# A nanobody at the strands and loops of a DUF6957 protein

The target, a DUF6957 family protein from Pseudomonas, offered a surface of strands and neighbouring loops on which acidic, aromatic and aliphatic side chains lay close together. The starting nanobody covered it with two of its binding loops, CDR2 and CDR3.

Target sequence: MDLLPIVKIANRAGEPIAGVTMSSAPAVEEKLKRTSKPHCFVLAWIVIDVEEADILAPVGSHLLPMVMYGHHVVFDSTGRLKQGDAVLTQFATYYDARGIFETADTVHILLQQGFRKTAHMDTVRAAWAGTPGR

Starting nanobody: QVQLQESGGGLVQAGGSLRLSCAASGRISSTYTMGWFRQAPGKEREFVAAVWLSNGITYNADSVKGRFTISRDNAKNTVSLQMNSLKPEDTAVYYCAASLRASRKPSRWEYWGQGTQVTVSS

Co-folded model of the target and the binder:
Amino acid sequence: MDLLPIVKIANRAGEPIAGVTMSSAPAVEEKLKRTSKPHCFVLAWIVIDVEEADILAPVGSHLLPMVMYGHHVVFDSTGRLKQGDAVLTQFATYYDARGIFETADTVHILLQQGFRKTAHMDTVRAAWAGTPGR
Amino acid sequence: QVQLQESGGGLVQAGGSLRLSCAASGRISSTYTMGWFRQAPGKEREFVAAVWLSNGITYNADSVKGRFTISRDNAKNTVSLQMNSLKPEDTAVYYCAASLRASRKPSRWEYWGQGTQVTVSS
């Protein structure tokens, strides 16, 4: 796996931003269990605003030029990701700026503090190529 | 508490241009997204364009891509929507909006202006 694109993102300056606290995480999960959509708890995360994103998507998809890299998956409701795995998402459909980062397939609960950073679409594309299936 | 005031609407011939402006006041900061929605008679309010105040990155509805450009002026807490190559189907009330959240859905946005009418005649 080529980690250079991820290291480039991690080394950029970013704004620290709060997520869901550990103490509030069970209440957040209870709300999410009322839906059928998978969810994933993540520590050490970066919300990435994507410069020059060329989003090609079906009408009504509601994609945003934003992705998330999580260094440490805590729990994945589908079981596909194991504790300690990294995750890089596709484009988001919603971000509440308080720790809920939603893609078409999954709601990501961003635990504790992370960062919000900017990266060019080329860097994100390279990172996707180095992160199989995730 | 954020207050939003639109200006710049009016009547224009098809193919023409207009520039809308939105002034924000109150507790607005660079952590907000500002944007534009529009509502034609008998239709639901729909997303037009947005900009993140912190970094200036923008995103547009497919129907206006290449024709409309949103821009920000953080010093004046304003955003503008330059609308070129206007079509009769662009006729609507245009609403400025602001949110800490990122979404294309109107229901996810907290603050709204009162709207400004844009009418494009053929």
């Amino acid at each position: 796996m080529d980690l250079l694109p991820i290291v480039k993102i991690a080394n950029r300056a970013g704004e620290p931003i709060a997520g869901v606290t550990m103490s509030s995480a069970p209440a957040v999960e209870e709300k999410l269990k009322r839906t059928s959509k998978p969810h994933c708890f993540v520590l050490a995360w970066i919300v990435i605003d994507v410069e020059e994103a060329d989003i090609l998507a079906p009408v009504g998809s509601h994609l945003l030029p934003m992705v998330m890299y999580g260094h440490h998956v805590v729990f994945d409701s589908t079981g596909r990701l194991k504790q300690g795995d990294a995750v890089l998402t596709q484009f988001a459909t919603y971000y509440d700026a308080r720790g809920i980062f939603e893609t078409a397939d999954t709601v990501h609960i961003l635990l504790q503090q992370g960062f919000r950073k900017t990266a060019h679409m080329d860097t994100v594309r390279a990172a996707w190529a180095g992160t199989p299936g995730r | 508490q954020v207050q939003l005031q639109e200006s710049g609407g009016g009547l224009v011939q098809a193919g023409g241009s207009l520039r809308l402006s939105c002034a924000a006041s109150g507790r607005i900061s660079s952590t907000y997204t500002m944007g534009w929605f529009r509502q034609a008679p008998g239709k639901e309010r729909e997303f037009v364009a947005a900009v993140w105040l912190s970094n200036g990155i923008t995103y547009n509805a497919d129907s206006v891509k290449g024709r409309f450009t949103i821009s920000r002026d953080n010093a004046k807490n304003t955003v503008s929507l330059q609308m070129n190559s206007l079509k009769p189907e662009d006729t609507a009330v245009y609403y400025c909006a602001a949110s800490l959240r990122a979404s294309r859905k109107p229901s996810r946005w907290e603050y709204w202006g009162q709207g400004t009418q844009v009418t494009v005649s053929s």

All structures and outcomes came from calculations on the interface, not from experiments. Each round placed one or two mutations in the template, meaning the best nanobody so far. Numbering runs sequentially along each chain and follows no antibody scheme.

## The Tyr94 strand and the Asp49 patch

Round 1 combined p.Arg101Met and p.Ser103Tyr in CDR3. Arg101 had hydrogen-bonded to the target's Tyr94 and rested against it and Asp96, close to the like-charged Arg98, while Ser103 also touched Tyr94. Predicted affinity fell steeply. No reliable binding arrangement emerged, and either the lost hydrogen bond or crowding by the new tyrosine could have contributed.

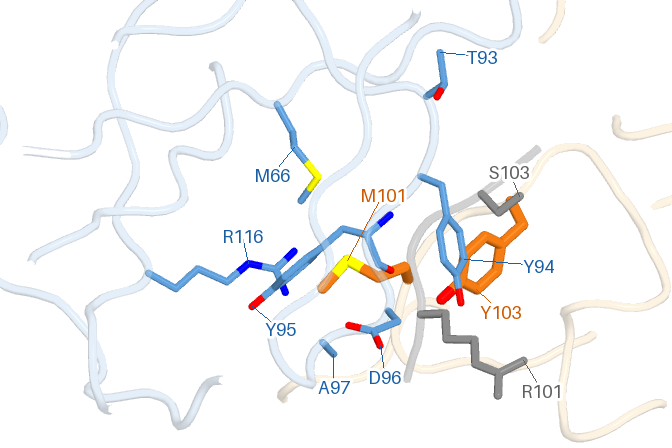
Mutations p.Arg101Met and p.Ser103Tyr, laid onto the template's pose near the target's Tyr94, Tyr95 and Asp96, with old side chains gray, new ones orange and target residues blue. Each close-up shows one of several predicted models, with close polar atoms joined by dashes; the description keeps to bonds found in a majority of the models.

Round 2 paired p.Arg101Met with p.Lys105Tyr, replacing a lysine that had leaned on the target's His62. In predicted binding, this variant greatly underperformed the template. Its placement was again uncertain. Methionine was common to both rounds, but it was never tried alone and could not be assigned the blame.

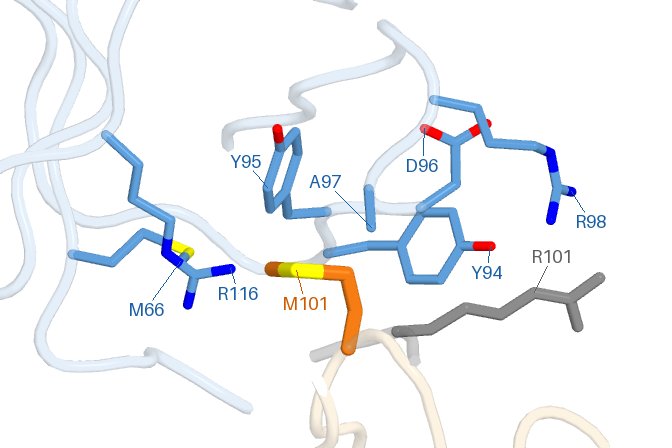
Mutation p.Arg101Met, laid onto the template's pose beside the target's Tyr94, Asp96 and Arg98.

Round 3 brought p.Asn55Phe in CDR2 and p.Arg108Lys in CDR3. Asn55 had hydrogen-bonded to the target's Asp49, and Arg108 had lain against its Tyr94. The modelled variant looked like a much worse binder, with no dependable pose. Phenylalanine cannot supply that hydrogen bond, and lysine lacks arginine's flat guanidinium group, so both sites may have suffered.

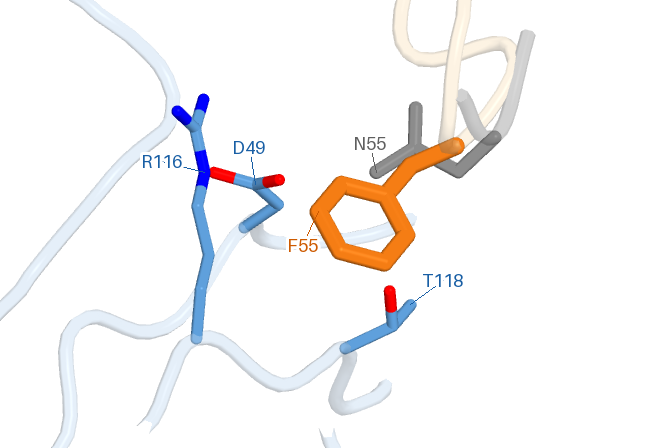
Mutation p.Asn55Phe, laid onto the template's pose near the target's Asp49, Arg116 and Thr118.

Round 4 tested p.Trp52Lys and p.Ile57Leu in CDR2. Trp52 had covered the target's Asp49, Pro65 and Met66, and Ile57 had met its Asp49 and Glu51. Introducing the pair was predicted to lower binding sharply, and the complex could not be modelled with confidence. A flexible, charged lysine probably suited proline and methionine less than a ring did, despite the nearby acid, though leucine's share was unknown.

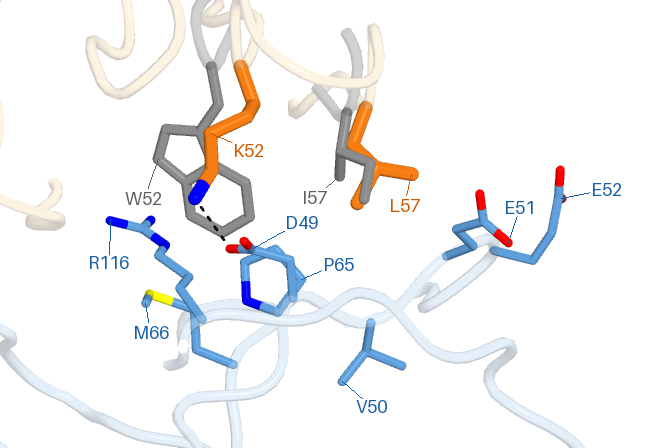
Mutations p.Trp52Lys and p.Ile57Leu near the target's Asp49, Glu51, Pro65 and Met66.

## The surface from His62 to Tyr95

Round 5 made the single mutation p.Lys105Asp, reversing the charge of the CDR3 residue beside the target's His62. Against the template, the variant was expected to bind more weakly. The shorter aspartate only grazed His62. Elsewhere, the nanobody's Asn55 reached the target's Thr118 and its Lys65 formed a salt bridge with the target's Asp54, but these gains apparently did not offset the change in reach or charge.

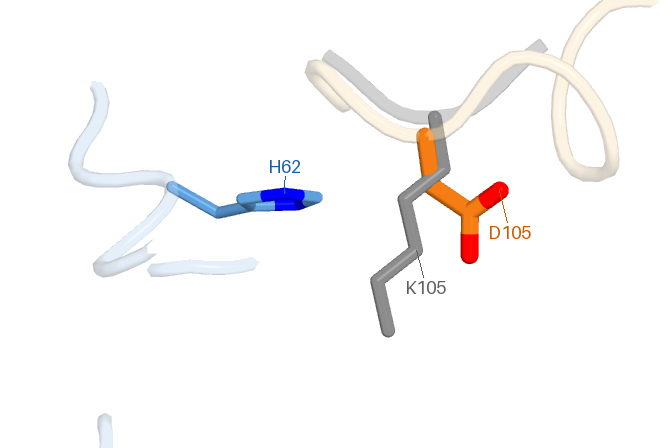
Mutation p.Lys105Asp beside the target's His62.

Round 6 joined p.Pro106Ala to p.Arg108Lys. Pro106 had made no lasting contact with the target, whereas Arg108 sat against the target's Tyr94. The affinity prediction pointed far downward, and the nanobody found no settled position. Removing proline may have loosened CDR3, adding to any cost of the lysine.

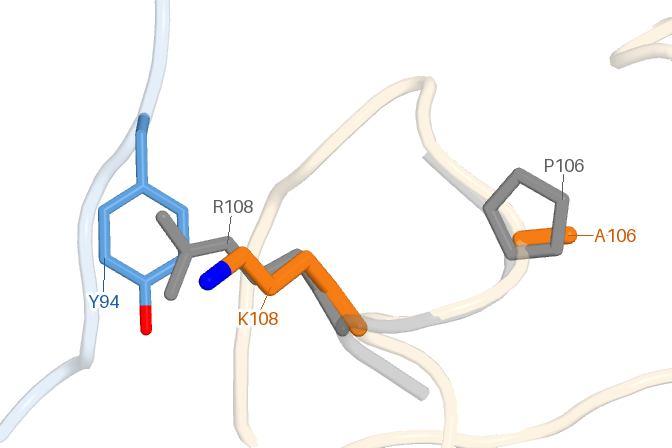
Mutations p.Pro106Ala and p.Arg108Lys near the target's Tyr94.

Round 7 tried p.Ala102Gly. This CDR3 alanine had touched the target's Met66 and shared a backbone-to-backbone hydrogen bond with its Tyr95. Computed binding fell far short of the template's, and no trustworthy pose remained. Glycine can make the same backbone bond, so the likely cost was the missing methyl group, which had both filled space and restrained the loop.

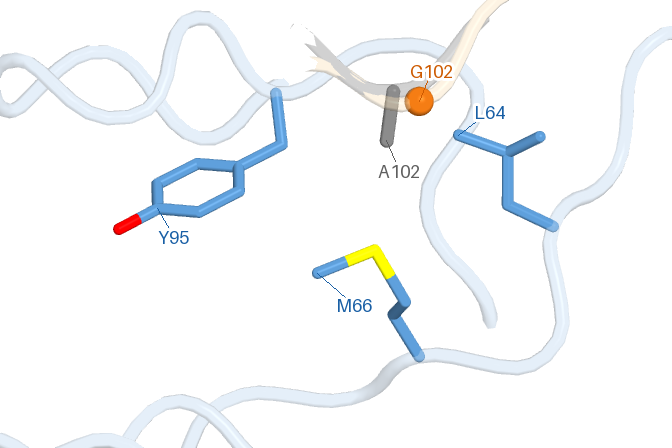
Mutation p.Ala102Gly among the target's Leu64, Met66 and Tyr95.

Round 8 combined p.Thr31Gly in CDR1 with p.Arg108Trp. Thr31 had only brushed the target's Glu15, and Arg108 had adjoined its Tyr94. The variant looked like a far poorer binder in the prediction, which left its orientation unresolved. An aromatic ring offered to a tyrosine was no guarantee of a fit, although the glycine might also have unsettled CDR1.

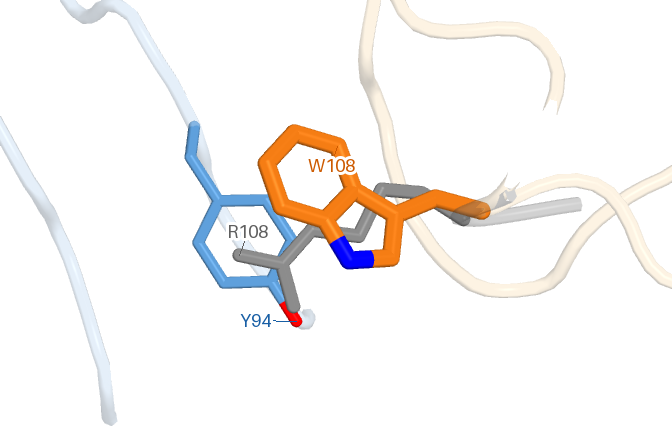
Mutation p.Arg108Trp beside the target's Tyr94.

Round 9 introduced p.Trp52Ser and p.Arg101Pro, replacing the ring over the target's Asp49, Pro65 and Met66 and the arginine at its Tyr94 and Asp96. Together they were predicted to reduce binding severely, with no convincing complex. Serine probably left the nonpolar patch uncovered, while proline may have distorted the backbone next to the nanobody's Ala102.

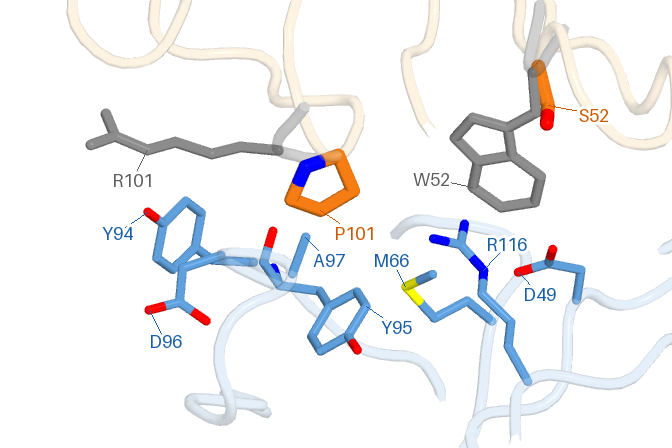
Mutations p.Trp52Ser and p.Arg101Pro, laid onto the template's pose near the target's Asp49, Met66, Tyr94 and Asp96.

Round 10 carried p.Ala102Val and p.Arg108Ile. Ala102 had engaged the target's Met66 and Tyr95, and Arg108 its Tyr94. Set beside the template, the variant was modelled as binding far more weakly, and it lacked a credible pose. Branched valine may have crowded the backbone pairing, and isoleucine may have been too short, but the effects could not be separated.

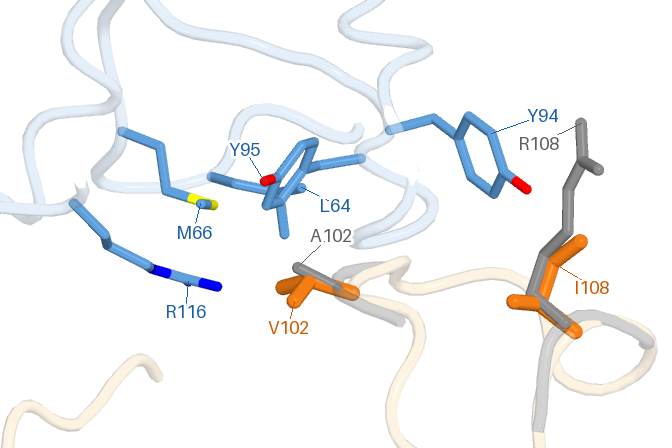
Mutations p.Ala102Val and p.Arg108Ile near the target's Met66, Tyr94 and Tyr95.

Round 11 changed only the arginine lying against the target's Tyr94, with p.Arg108Gln. Predicted affinity dropped a long way. Glutamine still touched Tyr94, but the nanobody's Lys105 lost contact with the target's His62. Touching the tyrosine was evidently not enough. Arginine's combination of length, charge and a flat end may have mattered, consistent with the lysine, tryptophan and isoleucine variants.

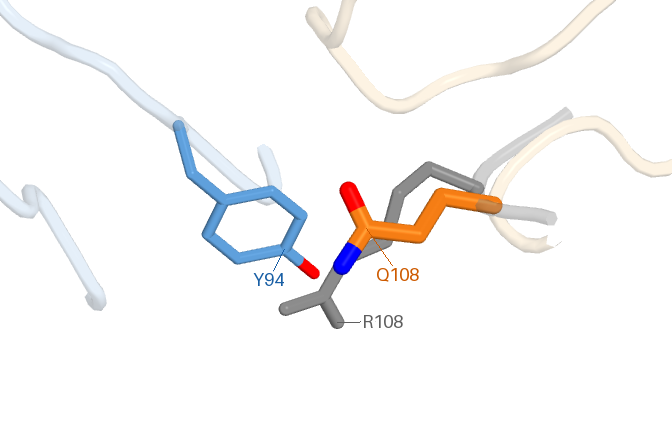
Mutation p.Arg108Gln beside the target's Tyr94.

Round 12 tested p.Arg104Ser. Arg104 had lain along the target's His62 and hydrogen-bonded to the backbone of its Leu63. The variant's computed binding trailed the template's badly, and its position could not be established. Serine was probably too small to cover the histidine while reaching that backbone.

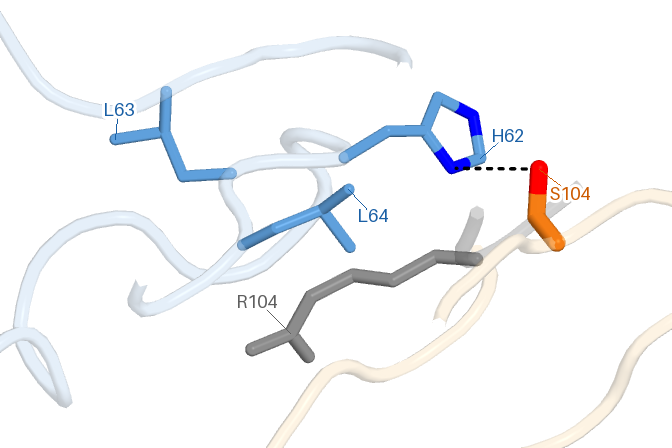
Mutation p.Arg104Ser beside the target's His62, Leu63 and Leu64.

## The His62 loop and the Pro65 patch

Round 13 paired p.Arg101Gly with p.Arg104Trp. Arg101 had contacted the target's Tyr94 and Asp96, near its Arg98, and Arg104 had engaged its His62 and Leu63. The modelled variant looked like a better binder and became the template, carrying both mutations forward.

Trp104 kept the His62 contact and the hydrogen bond to the Leu63 backbone, while Gly101 only skimmed the target's Tyr95, Asp96 and Ala97. The nanobody's Ala102 traded the target's Met66 for Leu64, and its Lys105 left His62. Tryptophan's broad ring may have suited the histidine, and glycine may have eased repulsion from Arg98 while letting the loop settle, but neither mutation was isolated. The result also showed that Arg101's hydrogen bond and Lys105's contact were dispensable in this setting.

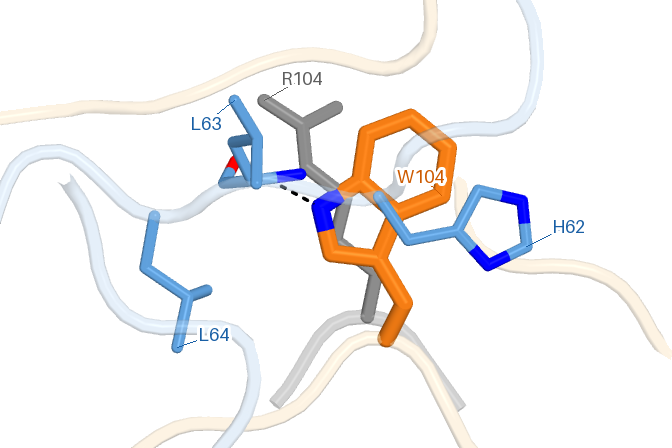
Mutation p.Arg104Trp beside the target's His62, Leu63 and Leu64.

Round 14 applied p.Trp52Phe to the CDR2 ring covering the target's Asp49, Pro65 and Met66. Introducing it was predicted to raise binding, and this variant became the template. Phenylalanine retained those partners, and the nanobody's Ile57 additionally reached the target's Val50 and Pro65. The smaller ring probably let CDR2 sit closer while preserving the aromatic cover missing from the lysine and serine variants.

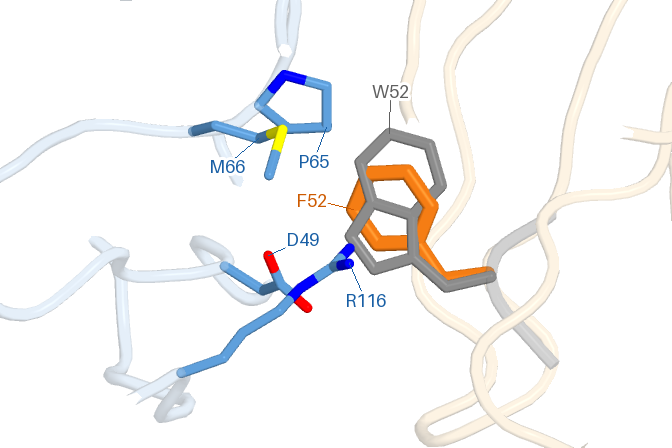
Mutation p.Trp52Phe against the target's Asp49, Pro65 and Met66.

## CDR3 between Ala97 and Leu64

Round 15 combined p.Thr31Asp and p.Gly101Phe. In this template, Thr31 lightly touched the target's Arg116, and Gly101 skimmed its Tyr95, Asp96 and Ala97. Compared with the template, the variant was expected to bind much more weakly, and it yielded no reliable pose. A rigid ring might not have fitted where glycine or flexible arginine had, and the aspartate could have been repelled by the target's Glu15.

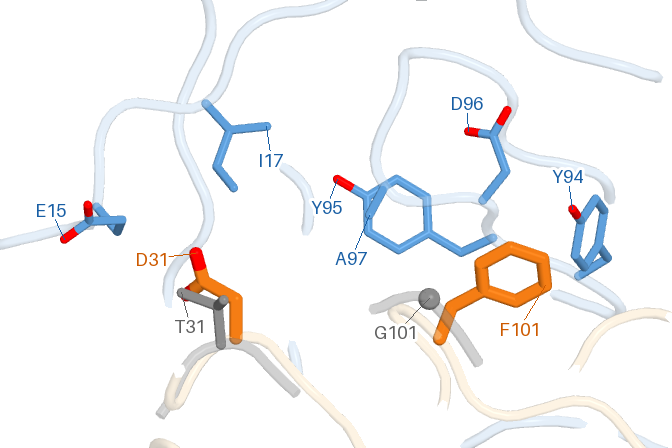
Mutations p.Thr31Asp and p.Gly101Phe, laid onto the template's pose near the target's Glu15, Tyr95, Asp96 and Ala97.

Round 16 brought p.Leu100Met and p.Trp104Tyr. Leu100 had glanced off the target's Ala97, Arg98 and Arg116, and Trp104 had engaged its His62 and Leu63 backbone. Predicted affinity stayed about level, so the template was kept. Met100 remained peripheral, near the target's Tyr95, Asp96 and Ala97. Tyr104 preserved the hydrogen bond and lay against His62, Leu63 and Leu64, while the nanobody's Ile57 lost the target's Val50. Tyrosine seemed a workable substitute, being another large, flat hydrogen-bond donor.

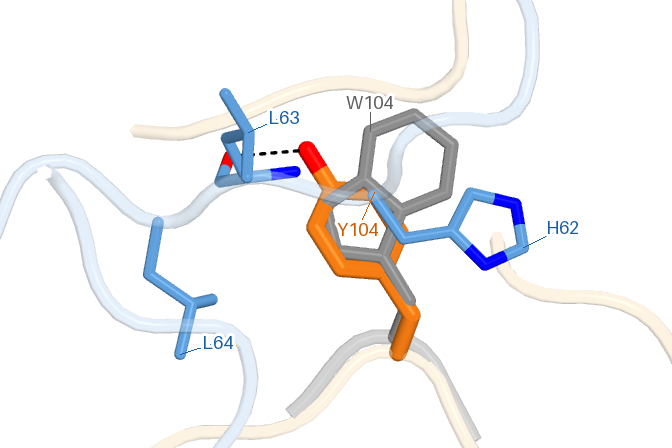
Mutation p.Trp104Tyr beside the target's His62, Leu63 and Leu64.

Round 17 tried p.Ala102Glu, where alanine touched the target's Leu64 and paired with the backbone of its Tyr95. In predicted binding, the variant underperformed the template by a wide margin, with no secure placement. Glutamate probably forced bulk and charge into a tight, nonpolar spot. Together with the glycine and valine variants, this suggested a space sized for a methyl group.

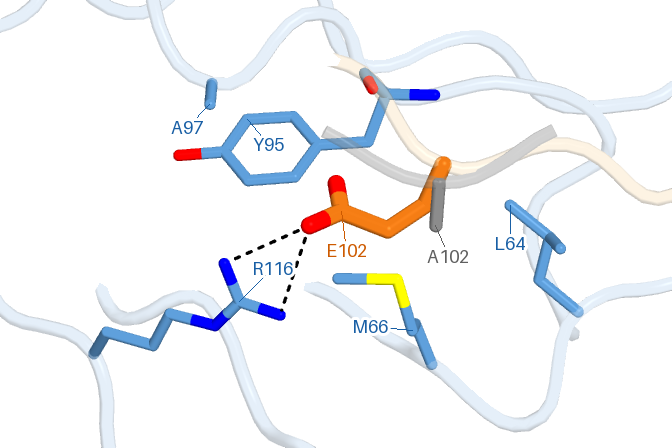
Mutation p.Ala102Glu among the target's Leu64, Met66 and Tyr95.

Round 18 joined p.Gly101Phe to p.Trp104Arg. Gly101 had bordered the target's Tyr95, Asp96 and Ala97, and Trp104 had met its His62 and Leu63. The computed variant looked like a far worse binder, and its pose was uncertain. Arg104 had been compatible with the starting complex, so suspicion fell on the phenylalanine shared with round 15, although losing tryptophan could also have contributed.

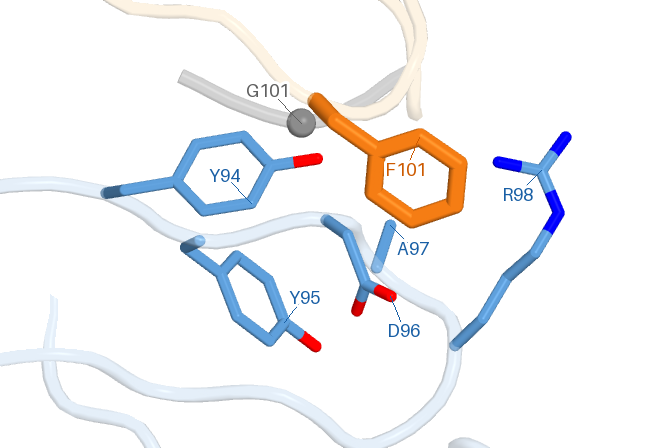
Mutation p.Gly101Phe, laid onto the template's pose near the target's Tyr95, Asp96 and Ala97.

## The whole interface

The best design was the round 14 template, carrying p.Trp52Phe, p.Arg101Gly and p.Arg104Trp. It had a confidently modelled interface and was predicted to bind far better than the starting nanobody.

Final nanobody: QVQLQESGGGLVQAGGSLRLSCAASGRISSTYTMGWFRQAPGKEREFVAAVFLSNGITYNADSVKGRFTISRDNAKNTVSLQMNSLKPEDTAVYYCAASLGASWKPSRWEYWGQGTQVTVSS

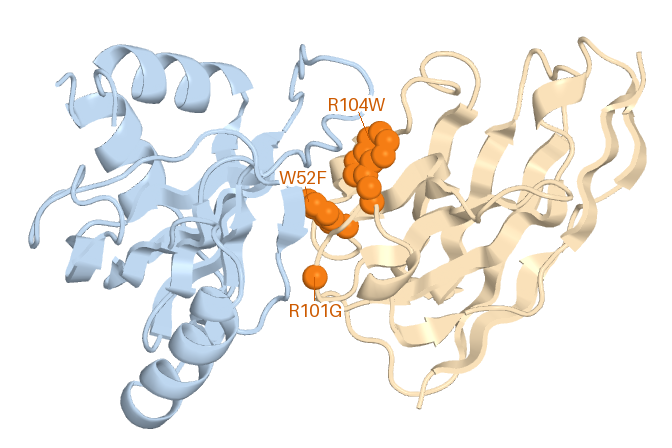
The final complex, with the target pale blue, the nanobody pale orange and the side chains of p.Trp52Phe, p.Arg101Gly and p.Arg104Trp as orange spheres.

In CDR2, the predictions favored a compact aromatic ring at position 52, over the target's Asp49, Pro65 and Met66. Around it, the nanobody's Asn55 hydrogen-bonded to the target's Asp49 and Thr118, its Ile57 spanned Asp49, Val50, Glu51 and Pro65, and its unvaried Tyr59 covered Leu64 and Pro65.

In CDR3, they favored alanine at 102, fitted against the target's Leu64 and paired with the Tyr95 backbone. Position 104 called for a large, flat donor such as tryptophan or tyrosine, facing the target's His62 and Leu63. Glycine at 101 accompanied the tryptophan, while the nanobody's Ser103 and Arg108 flanked the target's Tyr94.

The clearest things to avoid, each predicted from a single mutation, were glycine or glutamate at 102, serine at 104, aspartate at 105 and glutamine at 108. Paired mutations argued less firmly against lysine or serine at 52, phenylalanine at 55, methionine, proline or phenylalanine at 101, and the other replacements for Arg108. Overall, the predictions favored well-sized aromatic side chains on either side of a snug backbone pairing.